# Antibody Fv swaps against a Bacteroidota DUF3872 domain-containing protein

Target sequence: MKNLFLGLVVLITLTITGCDKNEMRIYRPEEPVVTGFDFNLTMEVGTSIIAKYGTQDLKFRIVPLGQEPSTTYKVSFIQFMGTGTVQGENGDFLGQNIDYVLNDRTFKLKYTSHSDTDHFFEVTVKDNFGHIKKKIVKFMPENEVAQGK

Starting Fv, numbered sequentially along each chain: VH: DVQLQESGPSLVKPSQTLSLTCSVTGDSVTSGAWSWIRKFPGNRLEYMGYVYYLDLTNYNPSLKSRISITRDTSKNQYYLDLNSVTTEDTATYYCANMRDFYWGQGTLVTVSA VL: DIVLTQSPATLSVTPGNSVSLSCRASQSVLDNLHWYQQKSHESPRLLIKYATQLASGIPSRFSGSGSGTDFTLSINSVETEDFGMYFCQQQGDSPTTFGGGTKLEIK

Modelled complex:
């Protein structure tokens, strides 16, 4: 079923048909326009090195610039280079370029490398008011750095 | 509603630099990944490379240091420069968006003396 | 480089019949495989992204399956407009590569 992207305001429509000439008629719109607040996105990652089949945790925090209770957030990712998998906190694998609803303003993604190459992917967070923030994730393969020679 | 359009010369002499422009409407070249792909006679497709965030690039090693992909955000365009071309570089050249899979119409470039 | 092998090279079919096109990767690309159709004098048209996801505006008679190294594009009840070249593309490892293509032609 569809998620409701309601601007959360219940309006009381008042229509007063008065017989008294001193009363003012009051009209209110059924639903006001709600504007959301932009947000900042932060990401923490342990190191820039990942071994094939190694994992890295990516911790994100959404910091809204104001409070609007109807705001919802979604996350997606797209991999540009390298092969790997992304899992949410419950262990579910995420598909590329698919939006997933976030239940909290902090969340973790677990990346598992499946190649011995450089890895580049982009994590995107969107809200229901059109604001978008992106983080680039880059890892180097362990063998390139570990050999040091 | 995103559109990509290739432009540039249709004939280039061997040893010269092939330069192409991709003009983008309906999206901004400041975000995403913007690529060049070519199709040789005989229907073989070759991915040449892309430019993305902060002008980072990734090039096909087969093109080594001959290739450069750059962008101009003020014109909403990105470019291909391929140095030291030979007749083996004769192909139809496409610009393409990697995130949303939009392709230009393609432009045939012939390399001959 | 990851080699994508498409088979058959040419597939002749009577409209109304169903077909399957194969793409095999020399090593796993997980789900990072896309299918394109290209007709003469046209640019490639995305059919399937990420192995199984039908692209916007593509008829439901097209479907994709597989993961890892073995991938299949299926066309139920081929129509005359479906004839042309079909390419797979992997986008999971550098450099990105394409298969050699399958030509779908009228029998």
């Amino acid at each position: 079923m569809k998620n409701l992207f309601l601007g959360l305001v219940v309006l009381i429509t008042l229509t007063i048909t008065g017989c008294d000439k001193n009363e003012m008629r009051i009209y209110r719109p059924e639903e006001p326009v709600v504007t959301g607040f932009d947000f900042n996105l932060t990401m923490e990652v342990g190191t820039s090195i990942i071994a094939k089949y190694g994992t890295q945790d990516l911790k994100f925090r959404i910091v809204p610039l104001g409070q609007e209770p109807s705001t919802t957030y979604k996350v997606s990712f797209i991999q540009f280079m390298g092969t790997g998998t992304v899992q949410g906190e419950n262990g579910d694998f995420l598909g590329q370029n698919i939006d997933y609803v976030l239940n909290d303003r902090t969340f973790k993604l677990k990346y598992t490398s499946h190649s011995d190459t450089d890895h580049f992917f982009e994590v995107t967070v969107k809200d229901n008011f059109g604001h978008i923030k992106k983080k680039i994730v880059k890892f180097m393969p362990e063998n390139e750095v570990a050999q040091g020679k | 509603d995103v559109q990509l359009q290739e432009s540039g010369p249709s004939l280039v002499k061997p040893s010269q630099t092939l330069s192409l422009t991709c003009s983008v409407t309906g999206d901004s070249v400041t975000s995403g990944a913007w690529s060049w792909i070519r199709k040789f006679p005989g229907n073989r497709l070759e991915y040449m490379g892309y430019v993305y965030y902060l002008d980072l690039t990734n090039y096909n090693p087969s093109l080594k240091s001959r290739i450069s992909i750059t962008r101009d955000t003020s014109k909403n365009q990105y470019y291909l420069d391929l140095n030291s071309v030979t007749t083996e570089d004769t192909a139809t050249y496409y610009c393409a968006n990697m995130r949303d899979f939009y392709w230009g119409q393609g432009t045939l470039v012939t390399v001959s003396a | 480089d990851i080699v994508l092998t498409q088979s058959p090279a040419t597939l002749s079919v009577t409209p109304g019949n169903s077909v399957s096109l194969s793409c095999r990767a020399s090593q796993s690309v997980l789900d990072n495989l896309h299918w394109y159709q290209q007709k003469s004098h046209e640019s490639p048209r995305l059919l399937i992204k990420y192995a199984t996801q039908l692209a916007s505006g593509i008829p439901s008679r097209f479907s994709g399956s597989g993961s890892g190294t073995d991938f299949t594009l299926s066309i139920n009840s081929v129509e005359t407009e479906d004839f042309g070249m079909y390419f797979c593309q992997q986008q999971g490892d550098s450099p990105t590569t394409f298969g050699g293509g399958t030509k779908l032609e009228i029998k």

All structures and binding outcomes here were computed, and none was measured at the bench.

## Light G92T

Light G92, in CDR-L3, hydrogen-bonded through its backbone to target T83. With threonine there, computed binding went down. The candidate had no reliable pose, perhaps because a branched side chain crowded this close backbone contact.

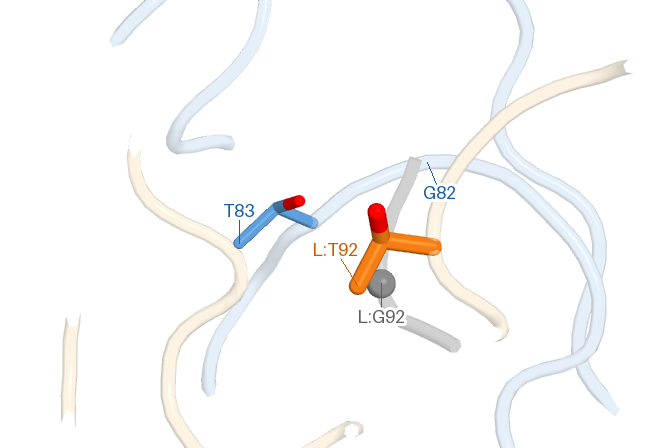
Light G92T near target G82 and T83, with the old side chain gray, the new one orange and target residues blue. These views use one predicted model apiece and draw its polar contacts as dashes; the description keeps to bonds found in a majority of the models.

## Light D93G and P95A

In CDR-L3, D93 grazed target T83 and T117, while P95 had no stable contact. The pair was expected to enhance affinity greatly and became the template.

G93 formed a backbone hydrogen bond with target G82, and A95 stayed uninvolved. Heavy R99 gained packing on target F80 and a salt bridge to E122, and light D31 bonded to target Q96. A more flexible loop may have seated the Fv better, though neither swap was tested alone.

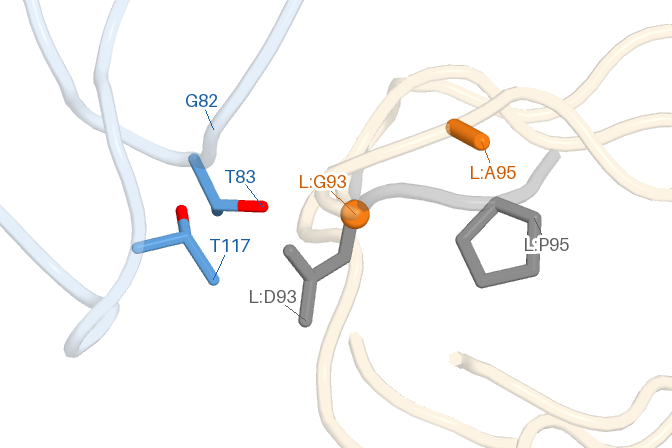
Light D93G and P95A with target G82, T83 and T117.

## Heavy L56F and light S28D

Heavy L56 (CDR-H2) brushed target K138, and light S28 (CDR-L1) brushed target T83. The swaps were predicted to be tolerated, without gain, so the template stayed. F56 packed against target F120 and K138, and D28 skimmed T83 and H114. Light Y50 lost target N97, possibly offsetting the added packing.

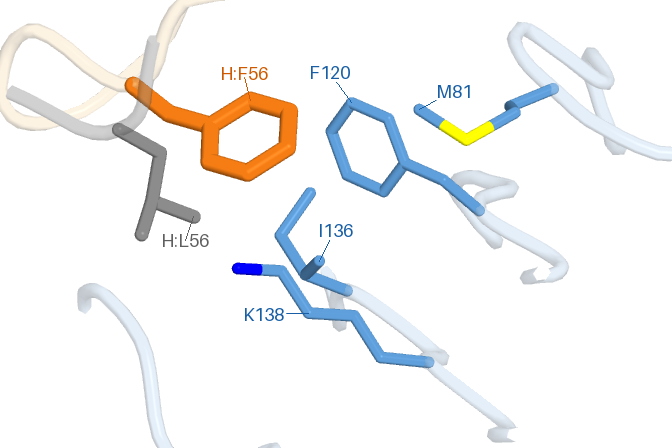
Heavy L56F beside target M81, F120, I136 and K138.

## Light N32V and Y50F

N32 (CDR-L1) hydrogen-bonded to target Q96, and Y50 (CDR-L2) rested against target Q96 and N97. Computed binding fell sharply, and no dependable pose emerged. Both swaps removed polar groups facing a polar loop, a plausible cause that could not be assigned to either one.

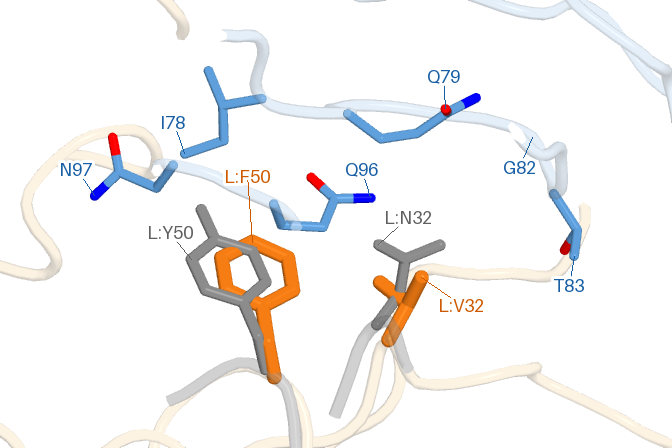
Light N32V and Y50F near target Q79, Q96 and N97.

## Heavy A33Q and Y53T

A33 (CDR-H1) packed against target F80, and Y53 (CDR-H2) against target I136. Computed binding hardly moved, and the template was kept. Q33 only grazed F80 and T53 made no lasting contact, suggesting that neither original contact was essential.

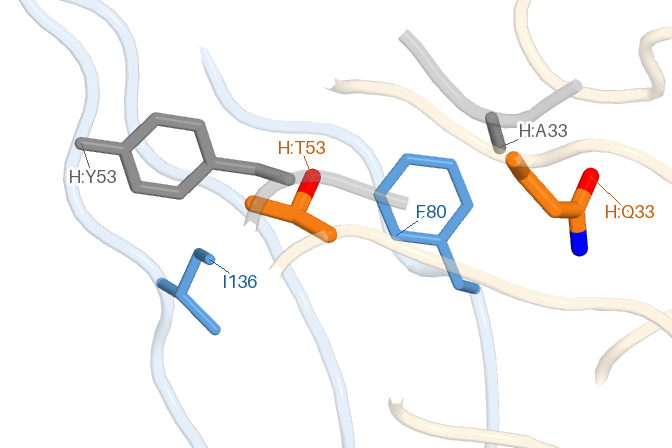
Heavy A33Q and Y53T with target F80 and I136.

## Light G92S

The template's G92 held a backbone hydrogen bond to target T83. Serine was predicted to be severely damaging. It lost that bond and merely brushed target G82 and T83. As with threonine, the loop apparently needed glycine's small size or backbone freedom.

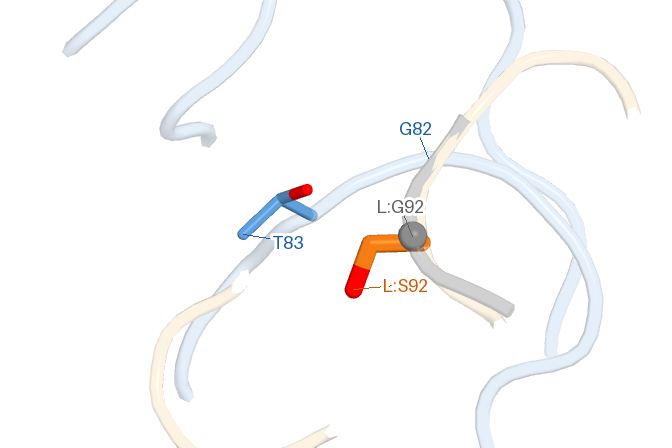
Light G92S beside target G82 and T83.

## Light V29K and G92Q

V29 (CDR-L1) lightly touched target T83, to which G92 was hydrogen-bonded. This candidate was expected to reduce affinity greatly, and could not be placed with confidence. Losing the glycine may have sufficed, given the earlier swaps there, but the lysine could also have disturbed CDR-L1.

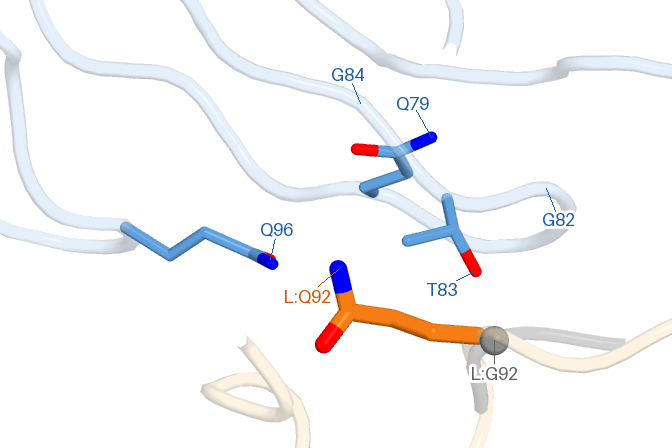
Light G92Q among target Q79, G82, T83, G84 and Q96.

## Heavy Y52Q and light L30R

Heavy Y52 (CDR-H2) packed against target F80, F120 and I136 and hydrogen-bonded to E122. Light L30 (CDR-L1) lay against target T83, G84 and H114. Computed binding dropped steeply, leaving no trustworthy pose. Two well-packed side chains had given way to flexible polar ones, and either could have been responsible.

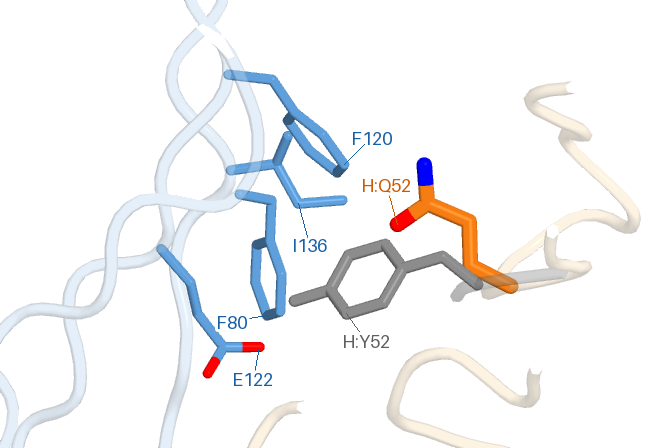
Heavy Y52Q laid onto the template's pose, with target F80, F120, E122 and I136.

## Heavy R99L

R99 (CDR-H3) packed against target I78 and F80 and formed a salt bridge with E122, although it lay near the like charge of K134. Leucine was predicted to be highly damaging. It kept both packing contacts but lost the salt bridge, which seemingly mattered more than any repulsion from K134.

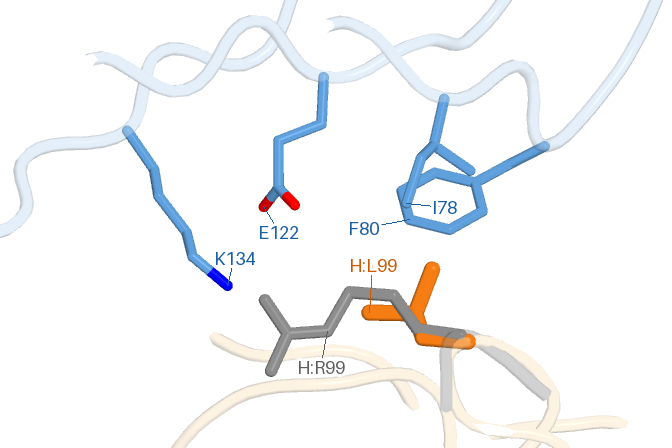
Heavy R99L with target I78, F80, E122 and K134.

## Heavy A33L

A33 offered only a methyl group to target F80. With leucine, computed binding went up, and the candidate became the template. L33 still packed against F80, and light Q91 gained a hydrogen bond to the backbone of target Q79. A larger nonpolar side chain probably covered the ring better than alanine or the polar glutamine tried earlier.

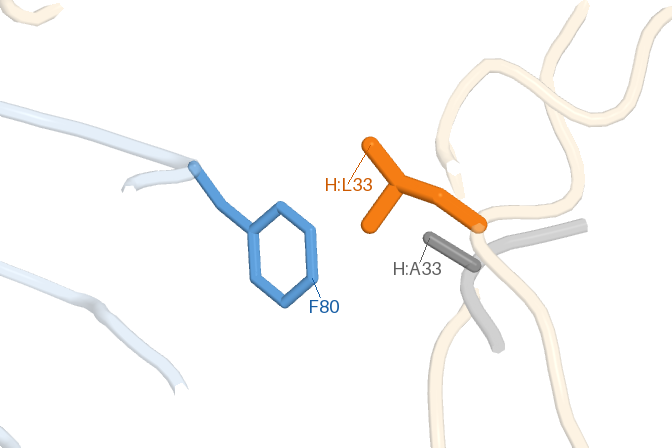
Heavy A33L beside target F80.

## Heavy Y53F and light G93D

Heavy Y53 leaned on target I136, and light G93 shared a backbone hydrogen bond with target G82. The pair was expected to reduce affinity and was dropped.

F53 kept its packing. D93 lost the bond and only grazed target M81, G82 and T117, while light S94 stopped packing against T117. This made the restored aspartate the likelier cause, although it was not isolated.

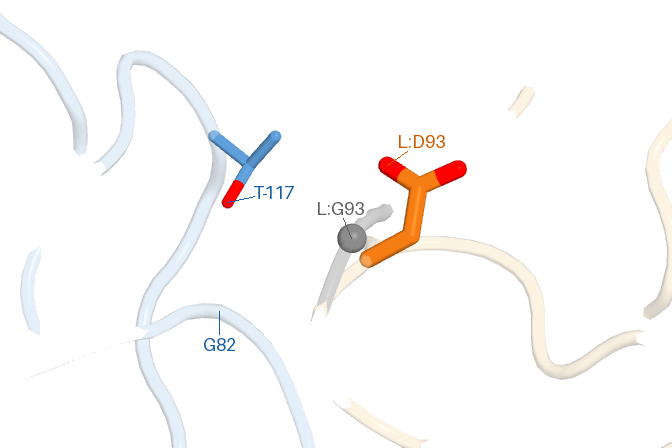
Light G93D near target G82 and T117.

## Light Q91H

Q91 (CDR-L3) hydrogen-bonded to the backbone of target Q79. Histidine was predicted to be advantageous and entered the template. It made the same bond, so the contacts did not explain the gain, though a stiffer ring may have held the geometry better.

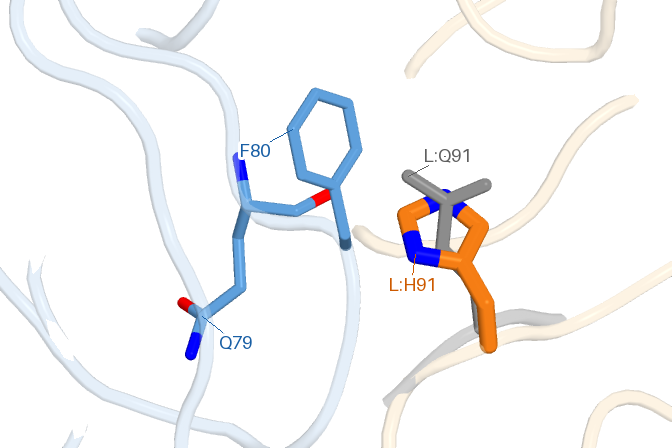
Light Q91H with target Q79 and F80.

## Heavy T57I and light T96Y

Neither heavy T57 (CDR-H2) nor light T96 (CDR-L3) touched the target consistently. Computed binding rose, and both swaps joined the template.

Light Y96 packed against target F80 and hydrogen-bonded to its backbone, a dual role suited to tyrosine's ring and hydroxyl. Heavy I57 made no stable contact, but its neighbor L56 gained packing on target F120. Either swap could have contributed.

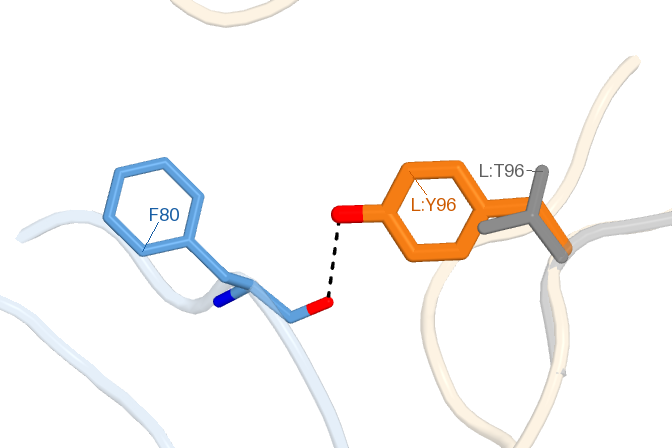
Light T96Y beside target F80.

## Light D31T

D31 (CDR-L1) hydrogen-bonded to target Q96. Threonine was predicted to be tolerated, with no advantage, and was not adopted. It kept the bond, so a negative charge appeared unnecessary. Light N32 gained contacts with target Q79 and G82, and light Y50 with target I78, to no evident benefit.

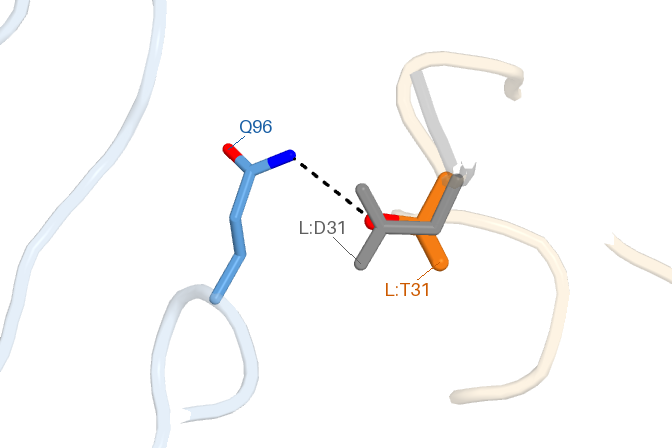
Light D31T with target Q96.

## Heavy L56I and light Y96V

Heavy L56 packed against target F120 and K138, while light Y96 packed against and bonded to target F80. Affinity was expected to remain about level, and the template stood.

I56 kept F120 and traded K138 for I136, whereas V96 had no stable contact. Either the isoleucine compensated or the tyrosine mattered less than its contacts implied.

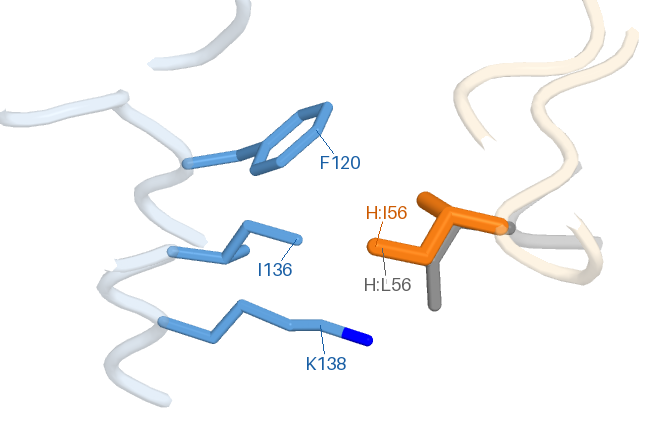
Heavy L56I near target F120, I136 and K138.

## Light D31N and G93Y

D31 hydrogen-bonded to target Q96, and G93 to the backbone of target G82. Together the swaps were predicted to be damaging. N31 preserved its bond. Y93 packed against target S115 but lost the G82 bond, and light S94 again lost target T117. The resemblance to G93D pointed toward position 93, without proving it.

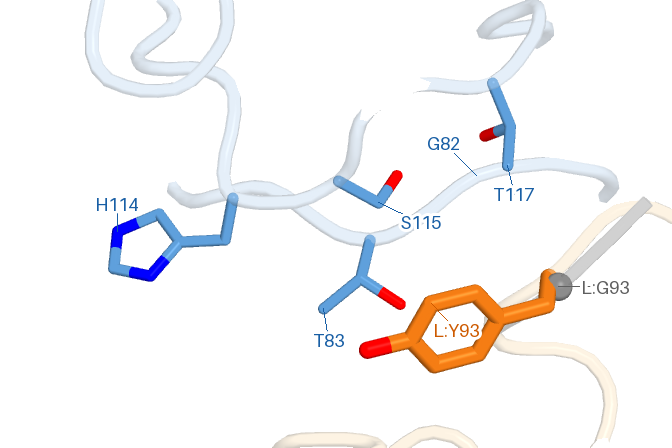
Light G93Y among target G82, T83, H114, S115 and T117.

## Light N32D

N32 hydrogen-bonded to target Q96. Aspartate sent computed binding down and was not kept.

D32 retained that bond and packed against target Q79. However, the backbone bond to target G82 shifted from light G93 to G92, and heavy Y50 lost its packing on target F120. The added charge may have nudged the Fv into a poorer position.

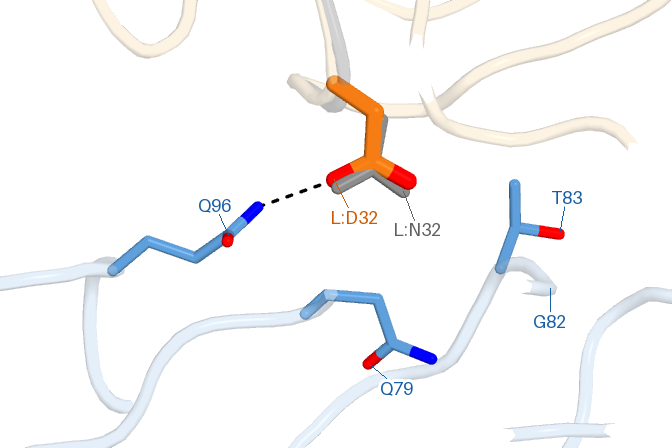
Light N32D with target Q79, G82, T83 and Q96.

## The resulting design

The best design carried heavy A33L and T57I with light Q91H, D93G, P95A and T96Y. Its modelled interface was confident, and its computed binding was far above that of the starting Fv.

Final sequence: VH: DVQLQESGPSLVKPSQTLSLTCSVTGDSVTSGLWSWIRKFPGNRLEYMGYVYYLDLINYNPSLKSRISITRDTSKNQYYLDLNSVTTEDTATYYCANMRDFYWGQGTLVTVSA VL: DIVLTQSPATLSVTPGNSVSLSCRASQSVLDNLHWYQQKSHESPRLLIKYATQLASGIPSRFSGSGSGTDFTLSINSVETEDFGMYFCQQHGGSAYTFGGGTKLEIK

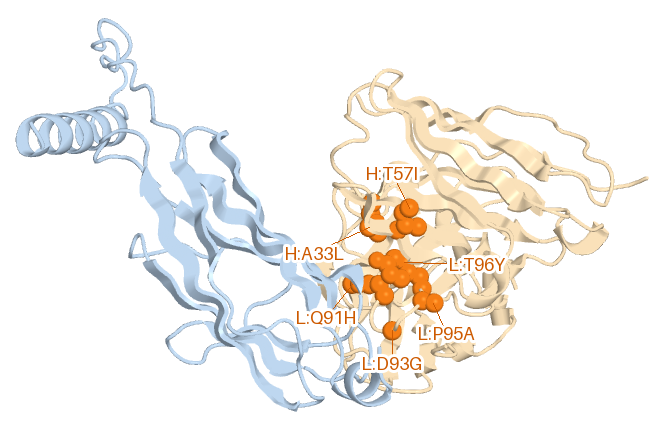
The final complex, with the target pale blue, the binder pale orange and side chains that differ from the start as orange spheres.

## What this target wants

The predictions favored close backbone contact with the target's G82–T83 loop, through glycines at light 92 and 93. Every candidate replacing either glycine lost computed binding, so side chains there are best avoided. Nearby, histidine was preferred to glutamine at light 91 for bonding to the backbone of target Q79.

Around target F80, F120 and I136, the models favored nonpolar and aromatic packing, including leucine at heavy 33 and, on evidence from a paired swap, tyrosine at heavy 52. Heavy 99 favored arginine, pairing with target E122, over a purely hydrophobic residue. Light Y96 added contacts but appeared replaceable, as did heavy Y53 and L56.

Facing target Q96, the predictions favored hydrogen-bonding side chains: aspartate or threonine at light 31, and neutral asparagine rather than aspartate at light 32. Light L30 and Y50 are safest retained, although each was changed only alongside another swap.